Interviewer: The target is 3-phospho-D-glycerate guanylyltransferase from a Betaproteobacteria bacterium: MHAVGPRRSARHDVRVVLPVRGIGRGKSRLAAALDAAERSRLNRLLLLNTLRVLDRWLGGLQRCVVVSPCPRTLRLAQRAGAVAQAQPRPCAGLNPAIAHAVGALVRAGRSRVLVLPCDLPLLSTAALTRFCSSSPAGVRMVIAPDRAGTGTNALLLLHASARFAFSFGPDSFVLHKDAARARGWAFHVCEAPELAFDLDTPRDLAAWGAAKRTAARITRVV

The starting design is an 85-residue minibinder: MEEEEEKEEKLRKKIRRVVEILEFLFEDGLGVIIKRAEKEGEDDDEERREDVRGQLKLFEEIWDLILEKLRRLRRELRRLKRRRR

In silico complex, binder last:
């Protein structure tokens, strides 16, 4: 029965690390438009949706580690059934906390680790299955860019290492590819609209023509 | 007087920004969902149907949140205009 292994075998072995910034740490584009309470409500909606999708995809959240400096976020994750990991040094940022969580998973014998942000409103189980199961043979990393091609909206390590240089933040797409190259890892880029769309993506000037015209018309009326 | 004009301009910029976010959700977000729904009609996969339902539900919740913000900003602008009369 080896030839007919279902796509679900990829999700059986995967552990998810879900880094969540604290309440009030906003997406820069939205921070200009929303107050702190509104940002908190939006961030909770996005987190709960991400956990809902992962719950369906994994068959439970015990294989999801939520990493956050925010106690409220950690309590919400625990109530949903996820593993909650406090960020040991809140001021050090999320990349060291991601590495710490990955390290713990590696020490527990896990090799397939997906790092996934919580601000992907179009996240779907089909996109996760495709992302995690479509790598060519010999690939050590699968990476999904944002729409601008500058950030990282999903990162799968097929033989995880806590020494991998996680660089979520500006220019992370190229930095993560460079981190893989530095280790001699082959990697695969997976582009999917569901993973590329986030609320923090900079405007694509080539794609913004109609939106700019509509916004200009509304601004004149107001 | 200059302070009130500056307040009004700042508010108009915020309204424009909120509108741009709504347009982004409409053009880019909804477009992806519609394309997935069309593919679902060709494919009877229950997993895809649940994905589309979840996407639409979250889209509606985010849309309502942002639209509520826009309504509040427009009310504030009307109040500011009345004070400047």
């Amino acid at each position: 029965m080896h030839a007919v292994g279902p796509r679900r075998s990829a999700r059986h072995d995967v552990r998810v690390v879900l880094p969540v910034r604290g309440i009030g740490r906003g997406k820069s584009r939205l921070a200009a438009a929303l107050d702190a309470a509104e940002r908190s409500r939006l961030n909770r909606l996005l987190l709960l949706n991400t956990l809902r999708v992962l719950d369906r995809w994994l068959g439970g959240l015990q294989r999801c580690v939520v990493v956050s400096p925010c106690p409220r976020t950690l309590r919400l994750a625990q109530r949903a059934g996820a593993v909650a990991q406090a960020q040991p040094r809140p001021c050090a940022g999320l990349n060291p906390a991601i590495a710490h969580a990955v390290g713990a998973l590696v020490r527990a014998g896990r090799s397939r680790v997906l790092v996934l942000p919580c601000d992907l409103p179009l996240l779907s189980t089909a996109a996760l299955t495709r992302f995690c199961s479509s790598s060519p043979a010999g690939v050590r990393m699968v990476i999904a860019p944002d729409r601008a091609g500058t950030g990282t909206n999903a990162l799968l390590l097929l033989h995880a290492s806590a020494r991998f240089a996680f660089s979520f933040g500006p220019d992370s797409f190229v930095l993560h590819k460079d981190a893989a190259r530095a280790r001699g890892w082959a990697f695969h880029v997976c582009e999917a609209p569901e993973l590329a769309f986030d609320l923090d993506t900079p405007r694509d000037l080539a794609a913004w023509g109609a939106a700019k015209r509509t916004a200009a018309r509304i601004t004149r009326v107001v | 007087m200059e302070e009130e004009e500056e307040k009004e301009e700042k508010l108009r910029k915020k309204i424009r920004r909120v509108v741009e976010i709504l347009e982004f959700l409409f053009e880019d977000g909804l477009g992806v969902i519609i394309k997935r729904a069309e593919k679902e009609g060709e494919d009877d996969d229950e997993e895809r149907r649940e994905d589309v339902r979840g996407q639409l539900k979250l889209f509606e919740e985010i849309w309502d949140l942002i639209l509520e913000k826009l309504r509040r900003l427009r009310r504030e602008l009307r109040r500011l205009k009345r004070r400047r009369r």

Where do they meet?

Designer: Binder helix 2 lies along target Leu42, Leu45 and Pro121, with polar contacts at either end. Helix 1 covers target Leu30, Leu122 and Phe197. All structures and binding outcomes here are computed, not measured. Each trial modifies the best design so far, called the reference.

Interviewer: Consider p.Leu58Phe in the binder. Does it raise, lower, or preserve binding?

Designer: It lowers predicted binding. On helix 2, Leu58 rests against target Leu45, Asn49 and Pro121. Phenylalanine keeps these and adds Leu46, but helix 1 loses contacts near the target's C-terminus. The larger ring may shift how the binder sits.

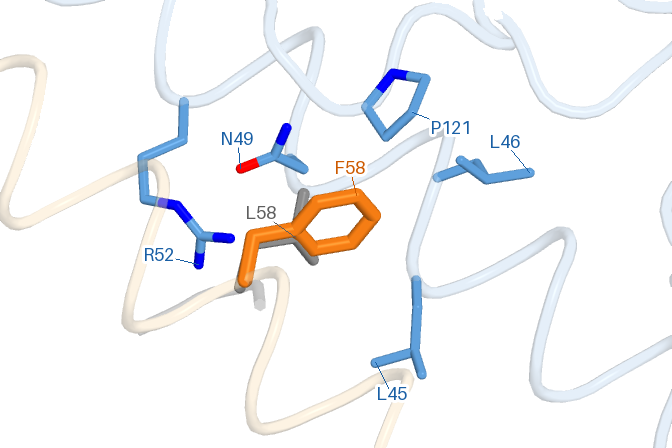
Binder p.Leu58Phe, with the old side chain gray, the new one orange, and target residues including Leu45, Leu46, Asn49 and Pro121 blue. Dashes in these pictures mark polar contacts in a single prediction; the description keeps to bonds found in a majority of the models.

Interviewer: Does the p.Leu65Phe variant outperform the reference?

Designer: No, it is predicted to underperform. Leu65, further along helix 2, touches target Arg41 and Leu42. The ring trades Leu42 for Glu38, and binder Glu61 leaves target Leu45. Leucine probably fits this hydrophobic patch better.

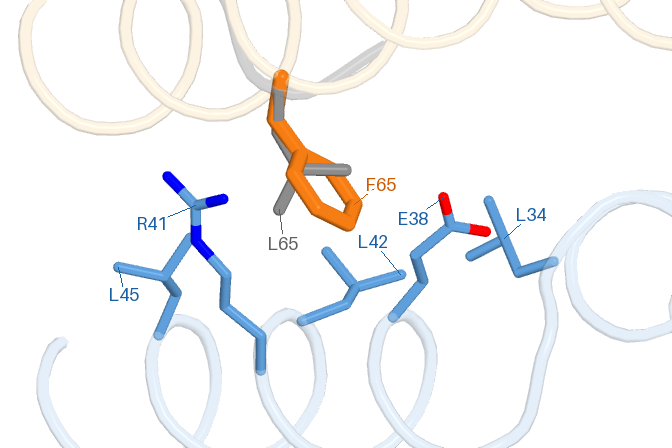
Binder p.Leu65Phe beside target Glu38, Arg41, Leu42 and Leu45.

Interviewer: Does p.Asp28Ile strengthen the binder's hold?

Designer: No, modelled binding stays roughly level. This helix 1 position gives up its salt bridge to target Arg147, while isoleucine stays against Arg147 and Phe197 and reaches Trp208. Added packing may offset the lost charge pair.

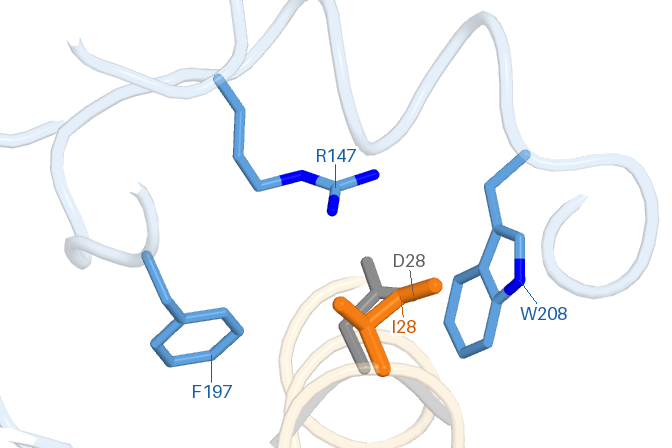
Binder p.Asp28Ile with target Arg147, Phe197 and Trp208.

Interviewer: So if I introduce p.Lys14Met, does binding go down?

Designer: No, it is expected to hold steady. Lys14 on helix 1 only grazes target Ala33. Methionine settles against it, but binder Val19 and Glu23 lose contacts, perhaps cancelling a small gain.

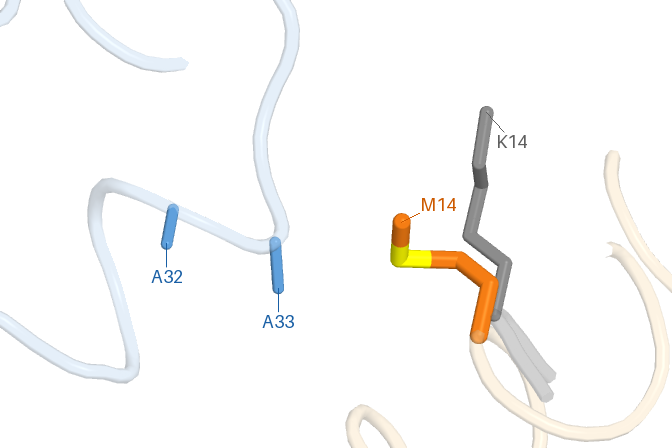
Binder p.Lys14Met near target Ala32 and Ala33.

Interviewer: Take p.Gly54Pro. Does binding rise, fall, or stay put?

Designer: It falls in the prediction. Gly54 hardly reaches target Asn49 and Arg52. Proline leans on Arg52, but binder Glu47 and Asp51 lose packing against target Thr125. Proline lacks the backbone hydrogen that helices use for hydrogen bonding, so it may distort helix 2.

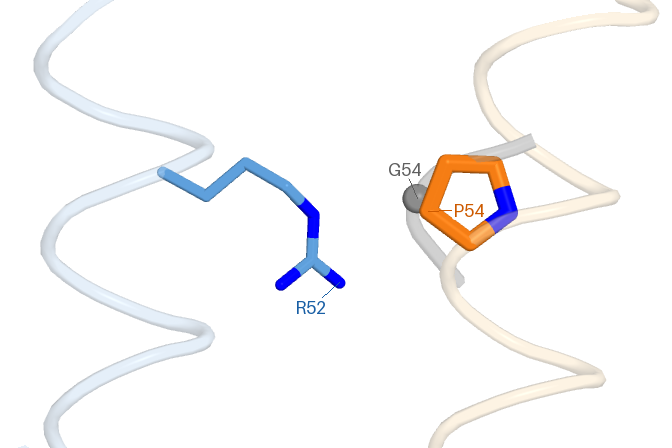
Binder p.Gly54Pro next to target Arg52.

Interviewer: Does a variant with p.Val19Ser, p.Arg36Val and p.Glu61Met beat the reference?

Designer: No, their computed binding is alike. On helix 1, Ser19 drops valine's contacts with target Ala215 and Ile218. Val36 touches target Pro193 and Glu194, losing the salt bridge to Glu194 but also removing a positive charge near target Arg130. On helix 2, Met61 meets target Leu45 as glutamate does. Gains and losses may balance.

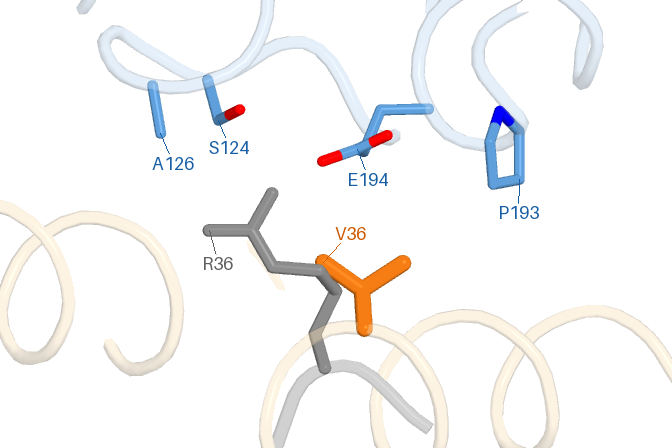
Binder p.Arg36Val with target Ser124, Ala126, Pro193 and Glu194.

Interviewer: Does p.Arg17Tyr tighten the grip?

Designer: No, predicted binding is about the same. Arg17 on helix 1 just brushes target Arg29 and Ala33. Tyrosine lies against both and hydrogen-bonds to the Arg29 backbone. However, binder Val19 and Glu23 shed contacts, which may offset that.

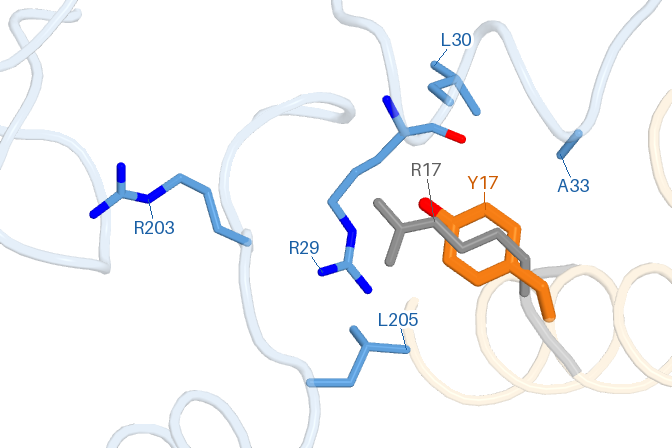
Binder p.Arg17Tyr among target Arg29, Leu30, Ala33 and Arg203.

Interviewer: If I introduce p.Glu20Pro, p.Glu27Ile and p.Asp51Glu, does binding go down?

Designer: Yes, modelled binding drops. Glu20 and Glu27 on helix 1 have only marginal contacts; Pro20 meets target Arg203, while Ile27 finds no lasting partner. On helix 2, Glu51 keeps hydrogen bonds to target Thr125 but loses aspartate's salt bridge to Arg56 and its bond to the Ala126 backbone. The longer acid or a proline within a helix could be responsible, but the trial cannot separate them.

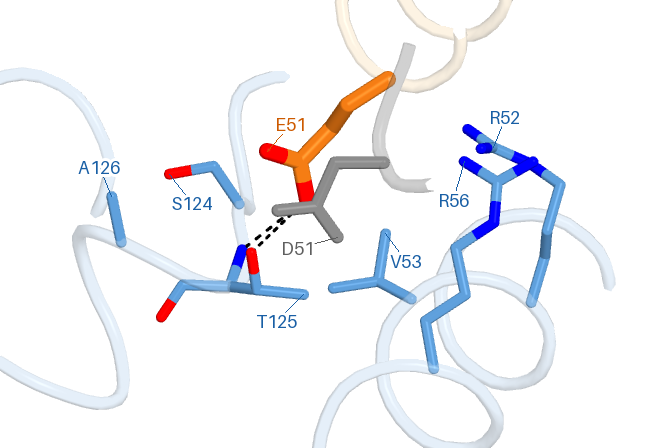
Binder p.Asp51Glu with target Arg56, Ser124, Thr125 and Ala126.

Interviewer: Consider p.Arg16Asn. Is binding raised, lowered, or preserved?

Designer: Preserved, by prediction. Arg16 on helix 1 skims target Thr219, and asparagine makes no stable contact, so there seems little to lose.

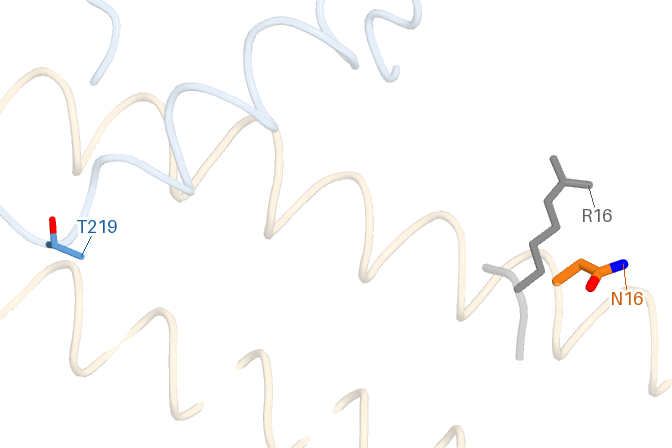
Binder p.Arg16Asn near target Thr219.

Interviewer: Do p.Arg12Glu, p.Arg16Ala and p.Gly54Asn together outperform the reference?

Designer: No, the designs are expected to perform alike. Positions 12 and 16 on helix 1 lose their faint touch on target Thr219. Asn54 hydrogen-bonds to target Asn49 and Arg52, which glycine scarcely reaches, while binder Glu47 loses its salt bridge to target Arg11. New hydrogen bonds do not guarantee a net gain.

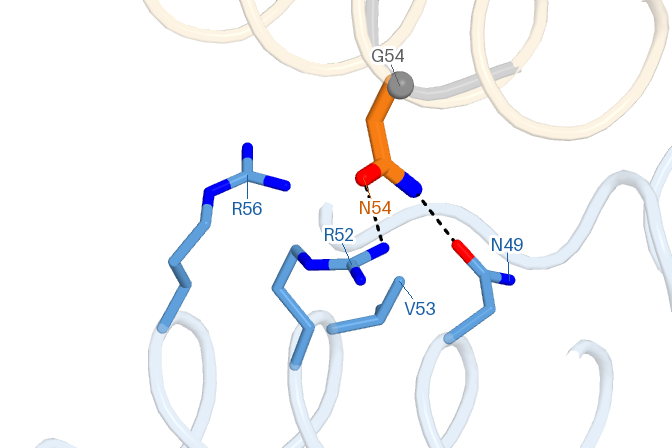
Binder p.Gly54Asn by target Asn49 and Arg52, with the old binder laid onto the new pose.

Interviewer: Do p.Ile15Gln, p.Arg16Glu and p.Lys81Leu strengthen the hold?

Designer: No, computed binding gets weaker. Ile15 on helix 1 and Lys81 on helix 2 graze target Val222, as Arg16 does target Thr219, and no replacement keeps a steady contact. Binder Val19 and Glu23 also lose packing, but similar losses are tolerated in earlier trials, so the contacts leave this unexplained.

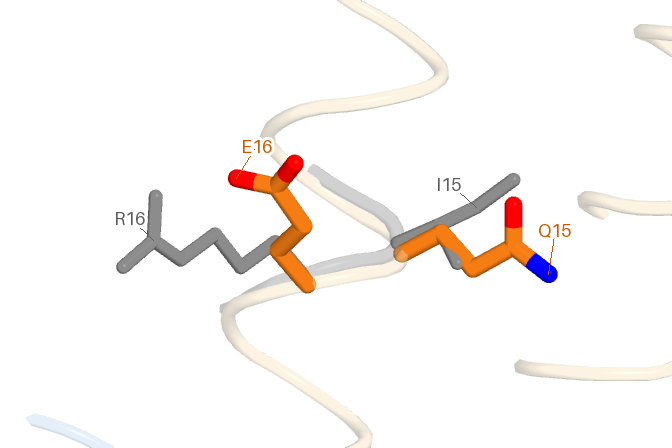
Binder p.Arg16Glu and p.Ile15Gln, with the old binder laid onto the new pose.

Interviewer: So with p.Glu50His, p.Leu58Asp and p.Lys69His, does binding go down?

Designer: Yes, predicted binding drops sharply, and the binder can no longer be placed reliably. In the reference, these helix 2 residues meet target Arg56, the Leu45 patch and Glu38, respectively. Burying aspartate among hydrophobic groups is plausibly costly, and histidine is a poor substitute in lysine's salt bridge, but no mutation is isolated.

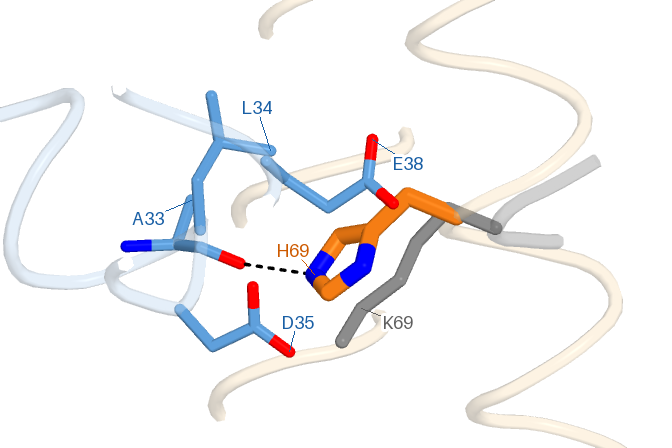
Binder p.Lys69His with target Ala33, Leu34, Asp35 and Glu38.

Interviewer: Consider p.Arg12Met, p.Arg17Ile and p.Gly54Asn. Do they raise, lower, or preserve binding?

Designer: They raise predicted binding, and all three enter the new reference. Met12 has no lasting target contact. Ile17 turns arginine's glancing touch into packing against target Arg29 and Ala33, and Asn54 again hydrogen-bonds to target Asn49 and Arg52. Removing a positive charge near target Arg29 may help, yet Tyr17 does that without a gain, and Asn54 also appears in a neutral trial. The credit belongs to the combination.

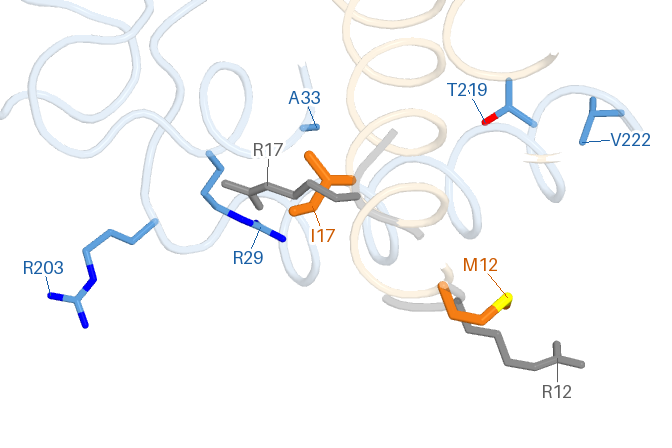
Binder p.Arg17Ile and p.Arg12Met with target Arg29, Ala33 and Thr219.

Interviewer: Does adding p.Asp43Leu, p.Asp51Glu and p.Lys69Tyr outperform this reference?

Designer: No, it underperforms by a wide margin in the prediction. In the binder's loop, Leu43 loses aspartate's slight contact with target Arg130. Glu51 again lacks the links to target Arg56 and Ala126, and binder Glu47 loses its hydrogen bond to target Thr125. Tyr69 gains a hydrogen bond to target Asp35 but forfeits the Glu38 salt bridge. Disturbing polar contacts at both ends of helix 2 may explain the large drop.

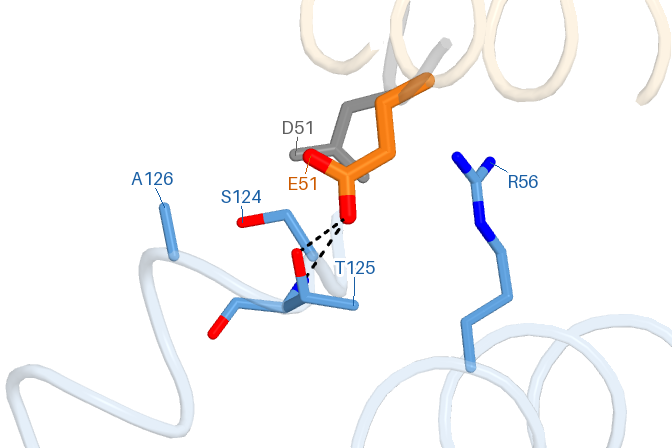
Binder p.Asp51Glu by target Arg56, Ser124, Thr125 and Ala126, with the old binder laid onto the new pose.

Interviewer: Does p.Lys81Arg strengthen the binder's hold?

Designer: No, expected binding stays about where it is. Both side chains are positive, and neither engages the target steadily from this end of helix 2. The reference keeps lysine.

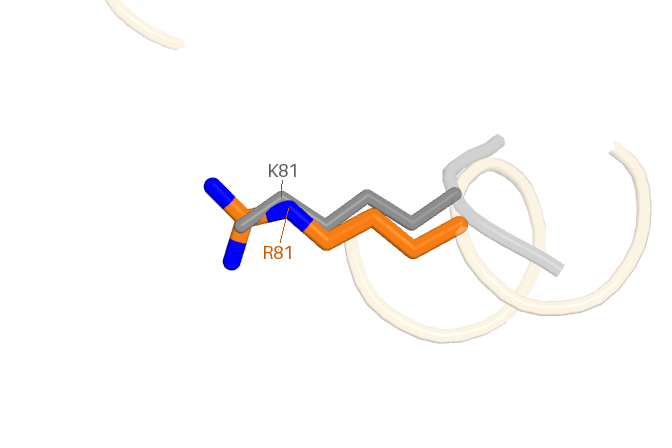
Binder p.Lys81Arg, with no target residue close enough to draw.

Interviewer: So if I introduce p.Phe59Asn, does binding go down?

Designer: No, predicted binding goes up, and this becomes the reference. Phe59 on helix 2 sits against target Leu122 and Phe197, whereas asparagine has no stable target contact. Elsewhere, binder Asp28 gains a salt bridge to target Arg203 and binder Ile66 reaches target Leu34, though binder Leu25 leaves target Phe197. Removing the ring may let the helices settle differently; the local contacts alone do not explain the gain.

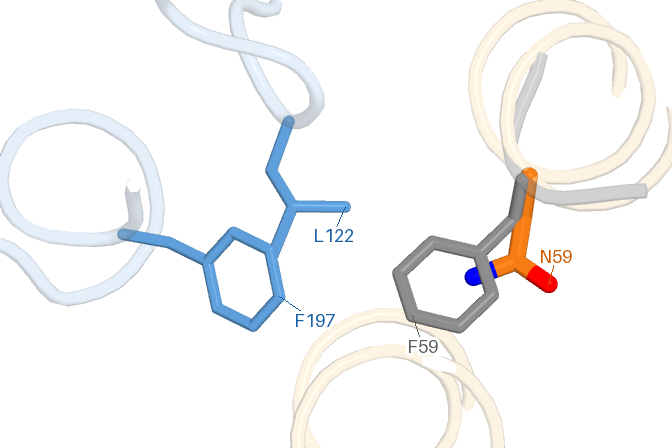
Binder p.Phe59Asn beside target Leu122 and Phe197.

Interviewer: Which design is best overall?

Designer: The one carrying p.Arg12Met, p.Arg17Ile, p.Gly54Asn and p.Phe59Asn. It is predicted to bind better than the start, with a confidently modelled interface. Its sequence is: MEEEEEKEEKLMKKIRIVVEILEFLFEDGLGVIIKRAEKEGEDDDEERREDVRNQLKLNEEIWDLILEKLRRLRRELRRLKRRRR

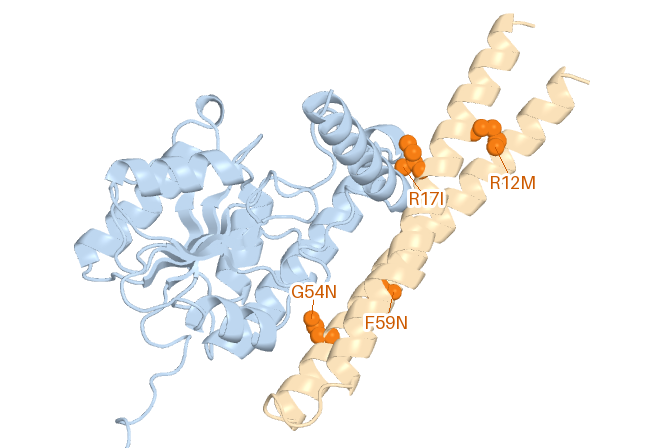
The final complex, with the target pale blue, the binder pale orange, and side chains that differ from the start as orange spheres.

Interviewer: What does this target want from a binder?

Designer: The predictions favor an aliphatic stripe on helix 2, with binder Leu58, Ile62 and Leu65 over target Leu42, Leu45 and Pro121. Charged residues flank it. Binder Asp51 has the short acidic side chain that meets both target Arg56 and the backbone of Thr125 and Ala126, while binder Lys69 and Arg72 pair with target Glu38.

On helix 1, hydrophobic Ile21, Phe24, Val32 and Ile33 cover target Leu30, Phe197 and Leu122. Binder acids face target Arg29, Arg147 and Arg203, although position 28 also accepts isoleucine. The predictions favor hydrophobic Ile17 and hydrogen-bonding Asn54 as a set with Met12, and asparagine over phenylalanine at 59.

Interviewer: And what should a binder avoid?

Designer: The predictions disfavor phenylalanine at binder positions 58 and 65, and proline at 54. Aspartate at 58, glutamate at 51, proline at 20 and replacing Lys69 are also suspect, though that evidence comes only from combined mutations. Overall, they favor moderately sized side chains along the middle of helix 2, with the charge pairs at both ends left intact.